# A nanobody against an N4 Gp49/Sf6 gene 66 family phage protein

The starting design is a 126-residue nanobody that sets all three binding loops (CDRs) against a mostly helical face and an adjoining strand of its target, an N4 Gp49/phage Sf6 gene 66 family protein from Gammaproteobacteria. All structures and binding effects described here are computed, not measured.

Target sequence: MTERVTQEHLESIITDKKFHRLTETLTICVLTLRNGFTVTGESACVSPATYNQEIGERIAFENAFNKLWQLEGYVLKNKLAGF

Starting nanobody: QVQLQESGGGLVQAGGSLRLSCAASERNHSIIAVGWFRQGPGKEREFAAAIFSRSGDTYYADSVKGRFTISRDNDKNTVYLQMNSLKPDDTAVYYCAAMANSTDTDIFSESLYDYWGQGTQVTVSS

Backbone model:
């Protein structure tokens, strides 16, 4: 039994990752977890002229991924407390 | 609050090498990227290099591409800037900076970086 949340664990629970360019300046990342729960993250540039798909997807992913720390931390806390 | 501490600056002859280090006081999972900026005499502070925390993807200013390499040791919460083939024009105060809590994609702008070190002087003599 692990006593902390690890990056390897968080990576292991992601079952799908999709990116959507919703406007000329906005990118959304949608992560689906193995229990079917979803989280999102976004990124934006100021103008279409500065759009960069690689950087936009990277930031959107990181913002979505960072929500997993708190979610899995809550799950671990419940497990250690006997729930 | 993340505190950043640079080290490794100094005096070096043109053509030489230095390695800068940026140590973070604690692991902060919300940090998306760490970058190096520099400010030469009489110049505005400018982007030099950045590395994304998870992917390890790197980005460089054109002026340093091929000569500088940014890398990270996640176990030590430390980012490095290896500077090779140094030129007098590389003389500057080098700042480490960390980006968190941003959706903006302009990673080359200093305005996106939330935490800053105190800077370390690099002087390249001709």
């Amino acid at each position: 039994m692990t006593e902390r949340v690890t990056q390897e664990h968080l990576e292991s629970i992601i079952t799908d990752k999709k990116f959507h360019r919703l406007t000329e300046t906005l990118t959304i990342c949608v992560l689906t977890l193995r229990n079917g729960f979803t989280v999102t993250g976004e990124s934006a540039c100021v103008s279409p002229a500065t759009y960069n798909q690689e950087i936009g997807e990277r930031i959107a992913f990181e913002n979505a991924f960072n929500k997993l720390w708190q979610l899995e931390g809550y799950v671990l806390k419940n497990k250690l407390a006997g729930f | 609050q993340v505190q950043l501490q640079e080290s490794g600056g100094g005096l070096v002859q043109a053509g030489g090498s230095l390695r800068l280090s940026c140590a973070a006081s604690e692991r902060n999972h919300s940090i998306i990227a760490v970058g190096w900026f520099r400010q030469g005499p009489g110049k505005e502070r400018e982007f030099a290099a950045a590395i994304f925390s998870r992917s390890g993807d790197t980005y460089y200013a054109d002026s340093v591409k091929g000569r500088f390499t940014i890398s990270r040791d996640n176990d030590k919460n430390t980012v490095y800037l290896q500077m090779n083939s140094l030129k007098p024009d590389d003389t500057a105060v080098y700042y480490c900076a960390a980006m968190a809590n941003s959706t903006d994609t302009d990673i080359f702008s200093e305005s996106l970086y939330d935490y800053w070190g105190q800077g370390t002087q690099v002087t390249v003599s001709s």

Numbering is sequential along each chain, not by an antibody scheme. In CDR1, His29 rests on target Trp69 and Ile32 on target Glu62. CDR2 lies along the target's helical stretch from Ile55 to Phe65, where nanobody Arg54 and Asp57 form salt bridges with Glu62 and Arg58, respectively. In CDR3, Thr103 and Thr105 hydrogen-bond backbone to backbone with strand residue Ala44 of the target, while Ile107 and Phe108 cover target Ile55.

Each candidate mutates the current lead, initially this design, and is compared with it.

## 1. Positions 54, 59 and 104

This candidate changes arginine 54 to leucine, tyrosine 59 to phenylalanine and aspartate 104 to serine. Arg54 lies against target Phe61, Glu62 and Phe65, Tyr59 touches target Ile55, and Asp104 grazes target Ala44, Val46 and Ile59.

Predicted binding is essentially unchanged, and the lead stays. Leu54 keeps the packing, reaches target Gln7 and bonds to Glu62 through its backbone, which may offset the lost salt bridge.

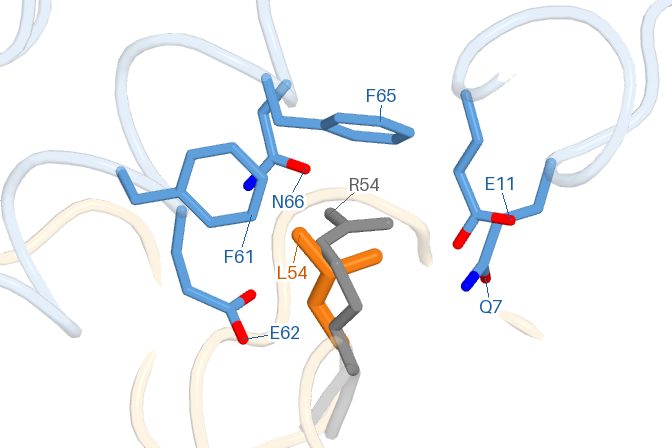
Arginine 54 to leucine near target Phe61, Glu62 and Phe65, with the old side chain gray, the new one orange and target residues blue. Dashes in these pictures mark polar contacts in a single prediction; the text goes by what most predictions agree on, which may be fewer bonds.

## 2. Positions 30, 54 and 57

The mutations are serine 30 to glycine, arginine 54 to glycine and aspartate 57 to asparagine. Ser30 brushes target Asn66, and the other two supply the salt bridges.

The candidate ranks worse and has no reliable bound model. Removing both charges along with the packing surface at 54 probably leaves CDR2 too little to hold.

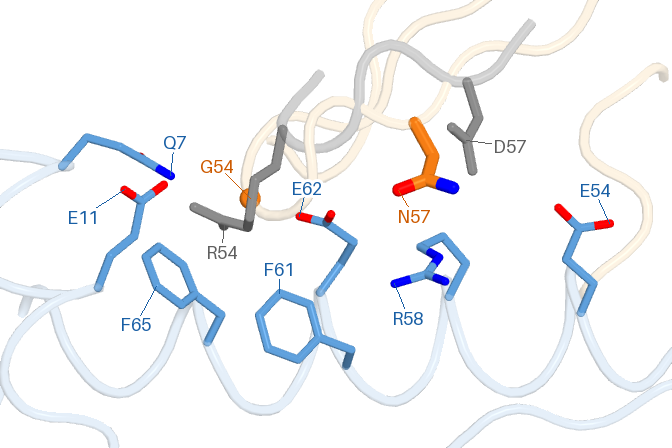
Arginine 54 to glycine and aspartate 57 to asparagine, near target Arg58 and Glu62.

## 3. Positions 52, 102 and 103

Here the changes are phenylalanine 52 to tyrosine, serine 102 to tyrosine and threonine 103 to asparagine. Phe52 sits on target Arg58 and Ile59, the Ser102 backbone bonds to target Asn63, and Thr103 meets target Glu42 and Ala44.

Predicted binding is much weaker, and the placement becomes uncertain. Either tyrosine could crowd the helix, while asparagine suits an extended backbone less well than threonine.

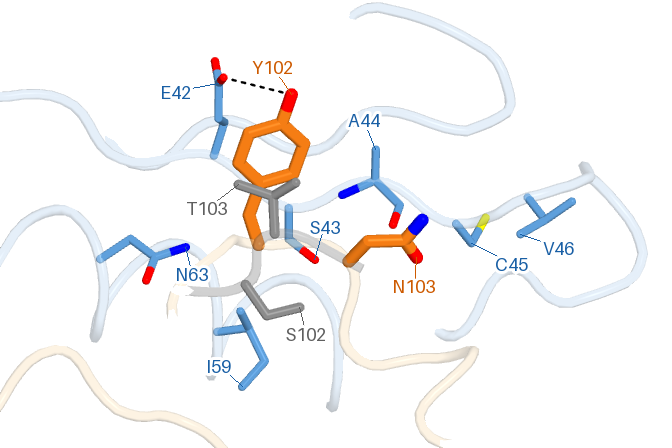
Threonine 103 to asparagine and serine 102 to tyrosine, beside target Glu42, Ala44 and Asn63.

## 4. Positions 55 and 107

The candidate pairs serine 55 to threonine with isoleucine 107 to leucine. Ser55 hydrogen-bonds to target Arg58, and Ile107 leans on target Ile55.

Although conservative, the pair is predicted to be harmful, leaving no dependable pose. Both mutations alter branching next to the backbone, so shape may matter at one or both sites.

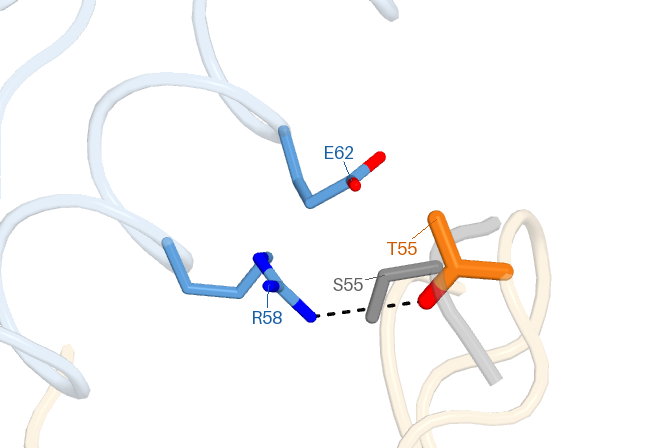
Serine 55 to threonine, near target Arg58 and Glu62.

## 5. Positions 30, 32 and 59

This set is serine 30 to glutamine, isoleucine 32 to tyrosine and tyrosine 59 to arginine. The original residues touch target Asn66 (faintly), Glu62 and Ile55, respectively.

It ranks far worse, without a settled binding position. Tyr32 may be too bulky, and Arg59 brings positive charge toward target Arg58.

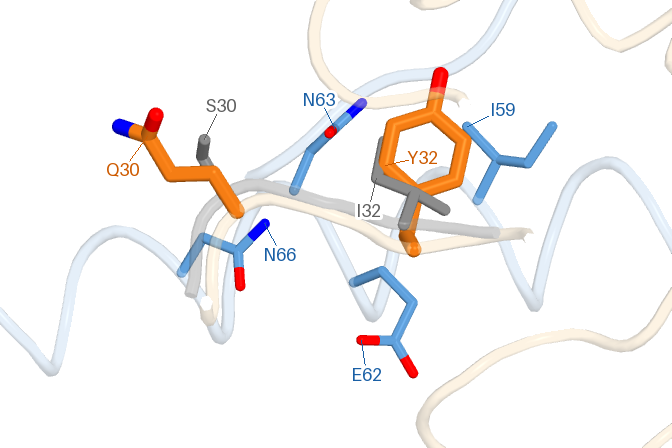
Isoleucine 32 to tyrosine and serine 30 to glutamine, near target Glu62 and Asn66.

## 6. Positions 55 and 102

The mutations are serine 55 to alanine and serine 102 to threonine, at residues that hydrogen-bond to target Arg58 and Asn63, respectively.

They are predicted to be harmless but bring no gain, so the lead stands. Thr102 preserves the backbone bond. Ala55 and Arg54 now bond to target Glu62 through their backbones, while the Arg54 salt bridge disappears. Small residues appear to fit at both mutated sites.

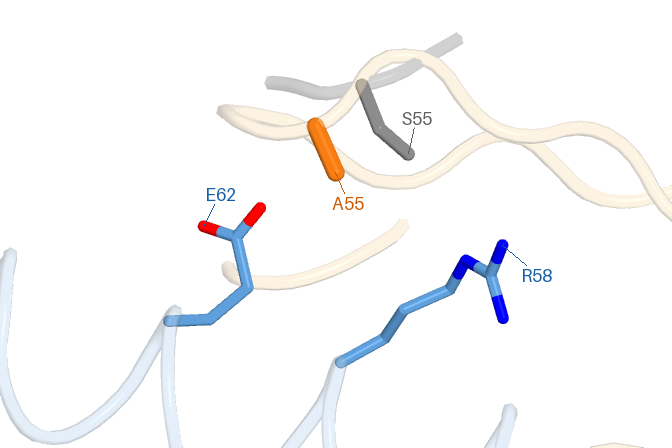
Serine 55 to alanine, beside target Arg58 and Glu62.

## 7. Positions 54 and 108

This candidate combines arginine 54 to tyrosine with phenylalanine 108 to leucine. Arg54 pairs with target Glu62 beside Phe61 and Phe65, and Phe108 covers target Ile55.

Predicted binding is stronger, and this becomes the current lead. Tyr54 spreads across target Gln7, Glu62, Phe65, Asn66 and Trp69, hydrogen-bonding to the last two. Its backbone and that of Ser53 bond to target Glu62, although His29 loses its bond to target Asn66. Leu108 makes no lasting contact, so the likelier source of the gain is tyrosine, whose ring and hydroxyl suit this part-aromatic, part-polar patch.

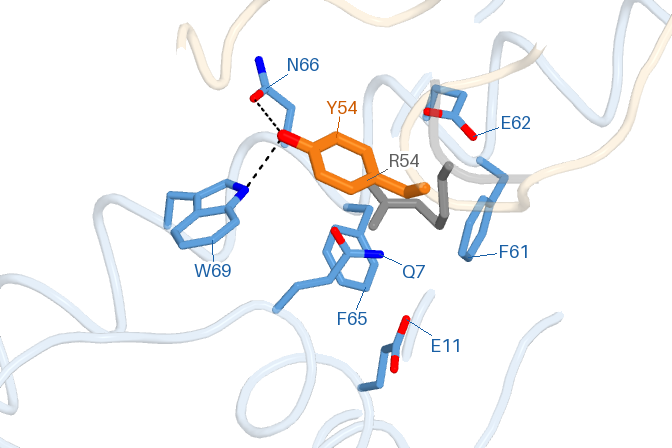
Arginine 54 to tyrosine, among target Gln7, Glu62, Phe65, Asn66 and Trp69.

## 8. Positions 32 and 52

The changes are isoleucine 32 to valine and phenylalanine 52 to tyrosine. Both residues press on target Ile59 and Glu62, and Phe52 also meets target Arg58.

The pair ranks much worse, and no trustworthy complex emerges. Valine may leave a gap, or the tyrosine hydroxyl may be buried without a partner.

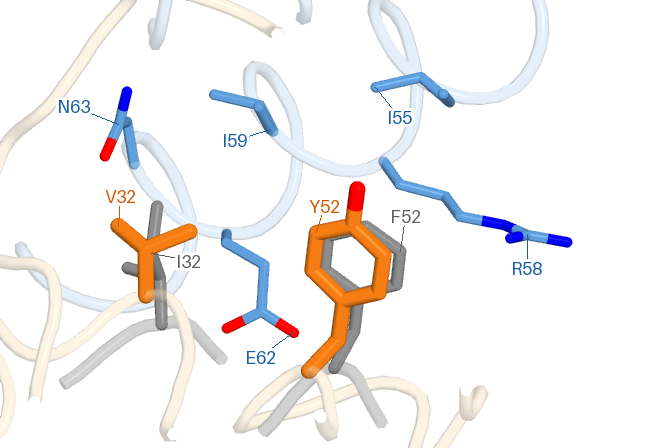
Phenylalanine 52 to tyrosine and isoleucine 32 to valine, near target Arg58, Ile59 and Glu62.

## 9. Positions 53 and 104

Here the mutations are serine 53 to tyrosine and aspartate 104 to tryptophan. The Ser53 backbone bonds to target Glu62, while Asp104 skims target Ala44, Val46 and Ile59.

Predicted binding is far weaker, with no clear pose. Either large ring could disturb a loop whose backbone must approach the target closely.

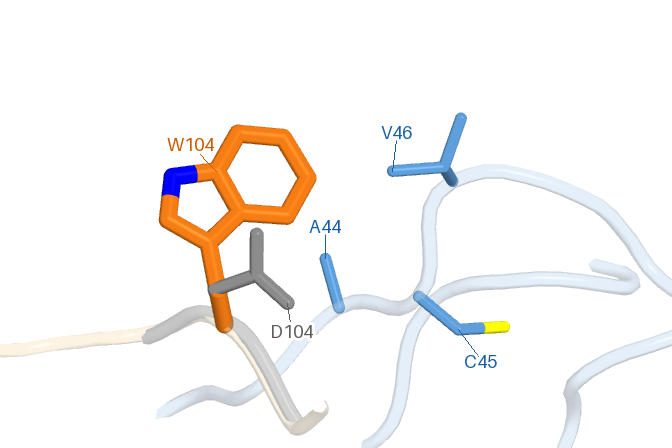
Aspartate 104 to tryptophan, beside target Ala44, Cys45 and Val46.

## 10. Positions 102 and 103

This candidate changes serine 102 to isoleucine and threonine 103 to methionine, where the CDR3 backbone bonds to target Asn63 and Ala44.

The combination is predicted to be very harmful, and docking is uncertain. Larger, greasier side chains may keep the loop from settling between strand and helix.

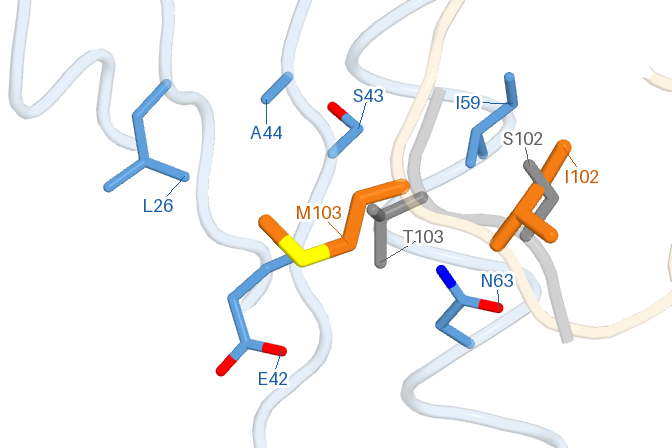
Threonine 103 to methionine and serine 102 to isoleucine, near target Glu42, Ala44 and Asn63.

## 11. Positions 27 and 54

The mutations are arginine 27 to asparagine and tyrosine 54 to leucine. Arg27 has no regular partner, whereas Tyr54 spans the target patch around Phe65 and Trp69.

The candidate ranks worse and cannot be placed reliably. Leucine seemed an adequate substitute for arginine in candidate 1, but it lacks tyrosine's ring and hydroxyl, which probably matters here.

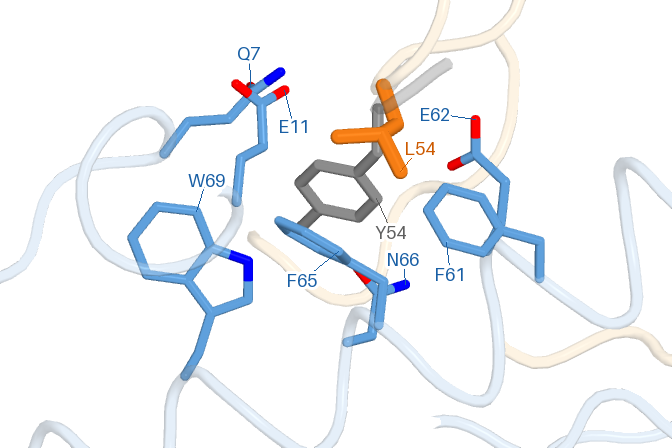
Tyrosine 54 to leucine, facing target Phe65, Asn66 and Trp69.

## 12. Positions 99 and 102

This pair is methionine 99 to glutamine and serine 102 to phenylalanine. Met99 only brushes target Ile59, and Ser102 bonds to target Asn63.

Predicted binding is much weaker, and the pose is unresolved. Crowding at 102 would fit the tyrosine and isoleucine results, though Gln99 may contribute.

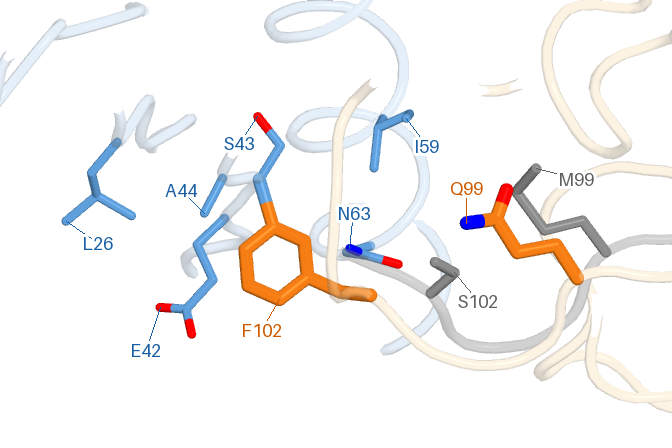
Serine 102 to phenylalanine and methionine 99 to glutamine, near target Ile59 and Asn63.

## 13. Positions 52 and 59

The candidate joins phenylalanine 52 to tyrosine with tyrosine 59 to arginine. Phe52 covers target Arg58, Ile59 and Glu62, and Tyr59 touches target Ile55.

It ranks far worse, with no convincing bound arrangement. Both mutations have appeared in other poorly ranked candidates, so a buried hydroxyl and charge repulsion each remain plausible causes.

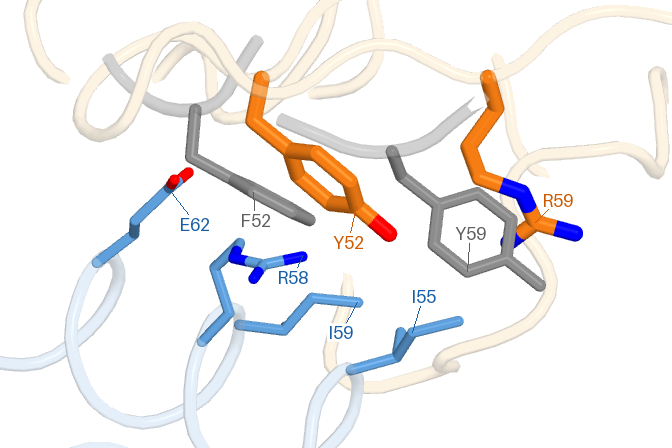
Phenylalanine 52 to tyrosine and tyrosine 59 to arginine, near target Ile55, Arg58 and Ile59.

## 14. Positions 27 and 30

The changes, both in CDR1, are arginine 27 to lysine and serine 30 to asparagine. Arg27 lacks a stable contact, and Ser30 grazes target Asn66.

Predicted binding holds level, and the lead is retained. Lys27 finds no steady partner. Asn30 gains a hydrogen bond to target Asn66, perhaps worth little because water can serve equally well.

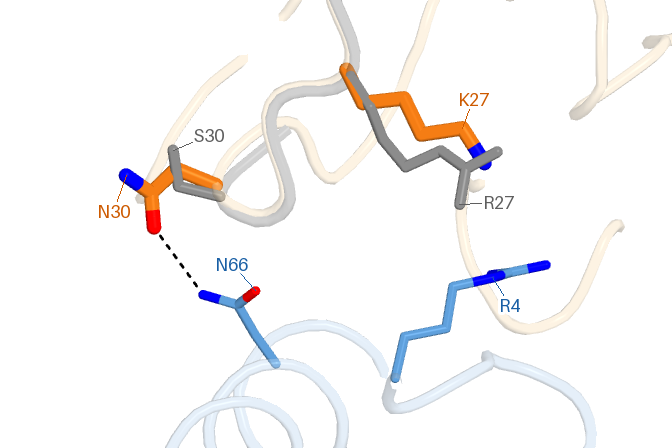
Serine 30 to asparagine and arginine 27 to lysine, with target Arg4 and Asn66.

## 15. Positions 33, 34 and 59

This set is alanine 33 to leucine, valine 34 to threonine and tyrosine 59 to leucine. Only Tyr59 consistently touches the target, at Ile55.

The candidate ranks far better and becomes the current lead. Leu33 and Thr34 remain off the interface, Leu59 just reaches target Arg58, and Tyr54 loses its hydrogen bond to target Asn66. These contacts do not explain the gain, which might come from better internal support for the loops.

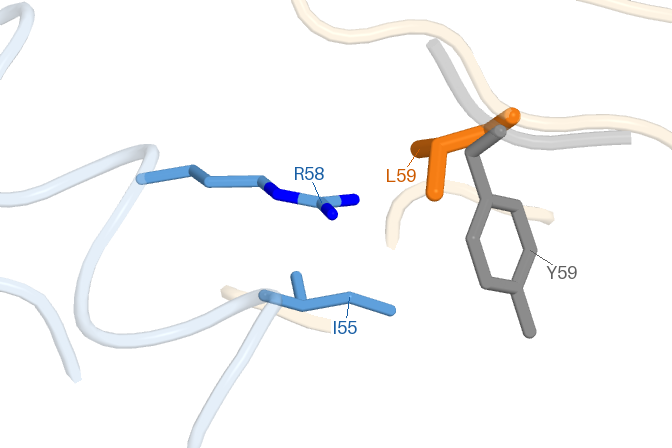
Tyrosine 59 to leucine, near target Ile55 and Arg58.

## 16. Positions 53 and 54

The mutations are serine 53 to valine and tyrosine 54 to phenylalanine. Both backbones bond to target Glu62, and Tyr54 also hydrogen-bonds to target Trp69.

Predicted binding is much weaker. The backbone bonds and most ring packing survive, and His29 regains its bond to target Asn66, but Phe54 has no hydroxyl for Trp69. That loss, strain from the branched Val53, or both could be responsible.

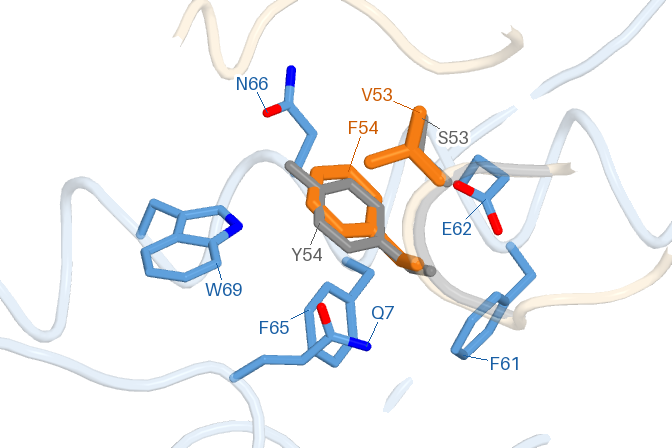
Tyrosine 54 to phenylalanine and serine 53 to valine, near target Glu62, Phe65 and Trp69.

## 17. Positions 52, 53 and 102

This candidate carries phenylalanine 52 to isoleucine, serine 53 to glycine and serine 102 to phenylalanine. Phe52 rests on target Arg58, Ile59 and Glu62, while the serines bond to target Glu62 and Asn63.

The set is predicted to be strongly harmful, leaving the pose in doubt. Lost ring packing, a looser CDR2 and a crowded CDR3 could all contribute.

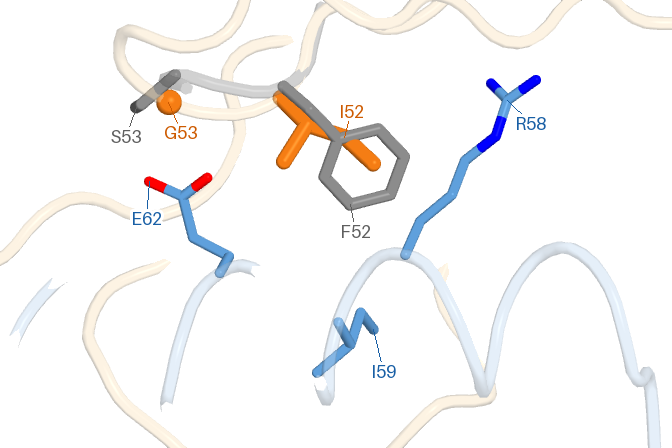
Phenylalanine 52 to isoleucine and serine 53 to glycine, against target Arg58, Ile59 and Glu62.

## 18. Positions 101 and 108

The changes are asparagine 101 to valine and leucine 108 to phenylalanine, the starting residue. Asn101 hydrogen-bonds to target Asn66, and Leu108 has no persistent contact.

Predicted binding is stronger, making this the current lead. Val101 packs against target Asn66, Phe108 again covers target Ile55, and Thr103 adds contact with target Ser43. The added nonpolar packing plausibly outweighs the lost hydrogen bond, though neither mutation can be credited alone.

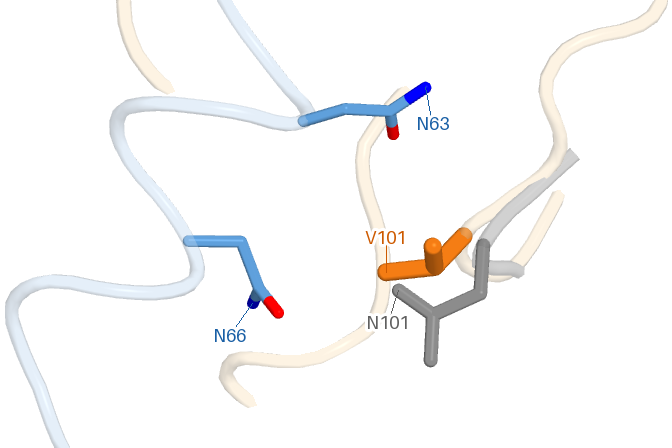
Asparagine 101 to valine, beside target Asn63 and Asn66.

## 19. Positions 52 and 55

This pair is phenylalanine 52 to methionine and serine 55 to asparagine. Phe52 lies on target Arg58, Ile59 and Glu62. Ser55 now touches target Phe61 and bonds to Glu62 through both backbone and side chain.

The candidate ranks much worse and lacks a credible pose. Flexible methionine may fill the ring's space poorly, and asparagine may be too large for the turn.

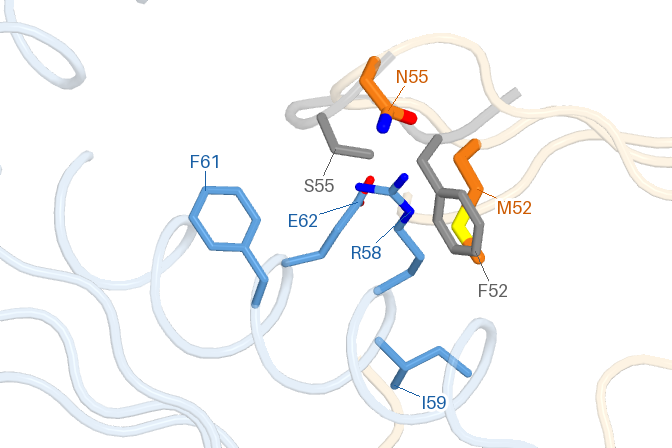
Phenylalanine 52 to methionine and serine 55 to asparagine, near target Arg58, Phe61 and Glu62.

## The resulting design

Candidate 18 is the best overall, ranking far better than the start, with a confidently modelled interface. It carries Leu33, Thr34, Tyr54, Leu59 and Val101, with Phe108 restored.

Final nanobody: QVQLQESGGGLVQAGGSLRLSCAASERNHSIILTGWFRQGPGKEREFAAAIFSYSGDTLYADSVKGRFTISRDNDKNTVYLQMNSLKPDDTAVYYCAAMAVSTDTDIFSESLYDYWGQGTQVTVSS

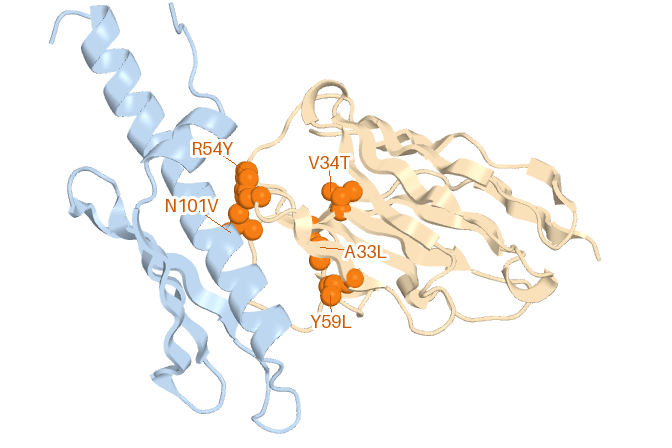
The final complex, with the target pale blue, the nanobody pale orange and side chains that differ from the start as orange spheres.

## What this target wants

The predictions favor a CDR2 fitted closely around target Glu62, held by hydrogen bonds from nanobody residues 53 to 55, with no need for a salt bridge there. They favor tyrosine at 54 against target Phe65 and Trp69, phenylalanine at 52 over target Arg58 and Ile59, serine at 53 and a small residue at 55. Nanobody Asp57 complements target Arg58, and Ile32 adds packing on Glu62.

In CDR3, the favored pattern keeps Thr103 and Thr105 paired with the target strand at Ala44, with serine or threonine at 102. Nonpolar Val101 meets target Asn66, and Ile107 and Phe108 cover target Ile55. Leu33, Thr34 and Leu59 are worth keeping together, despite making little direct contact.

The predictions disfavor replacing Phe52, Ser53 or Thr103, enlarging position 55, putting bulky residues at 32, 102 or 104, and placing arginine at 59. Every candidate combines mutations, so these preferences are inferences, best supported where they recur, as at 52, 54 and 102.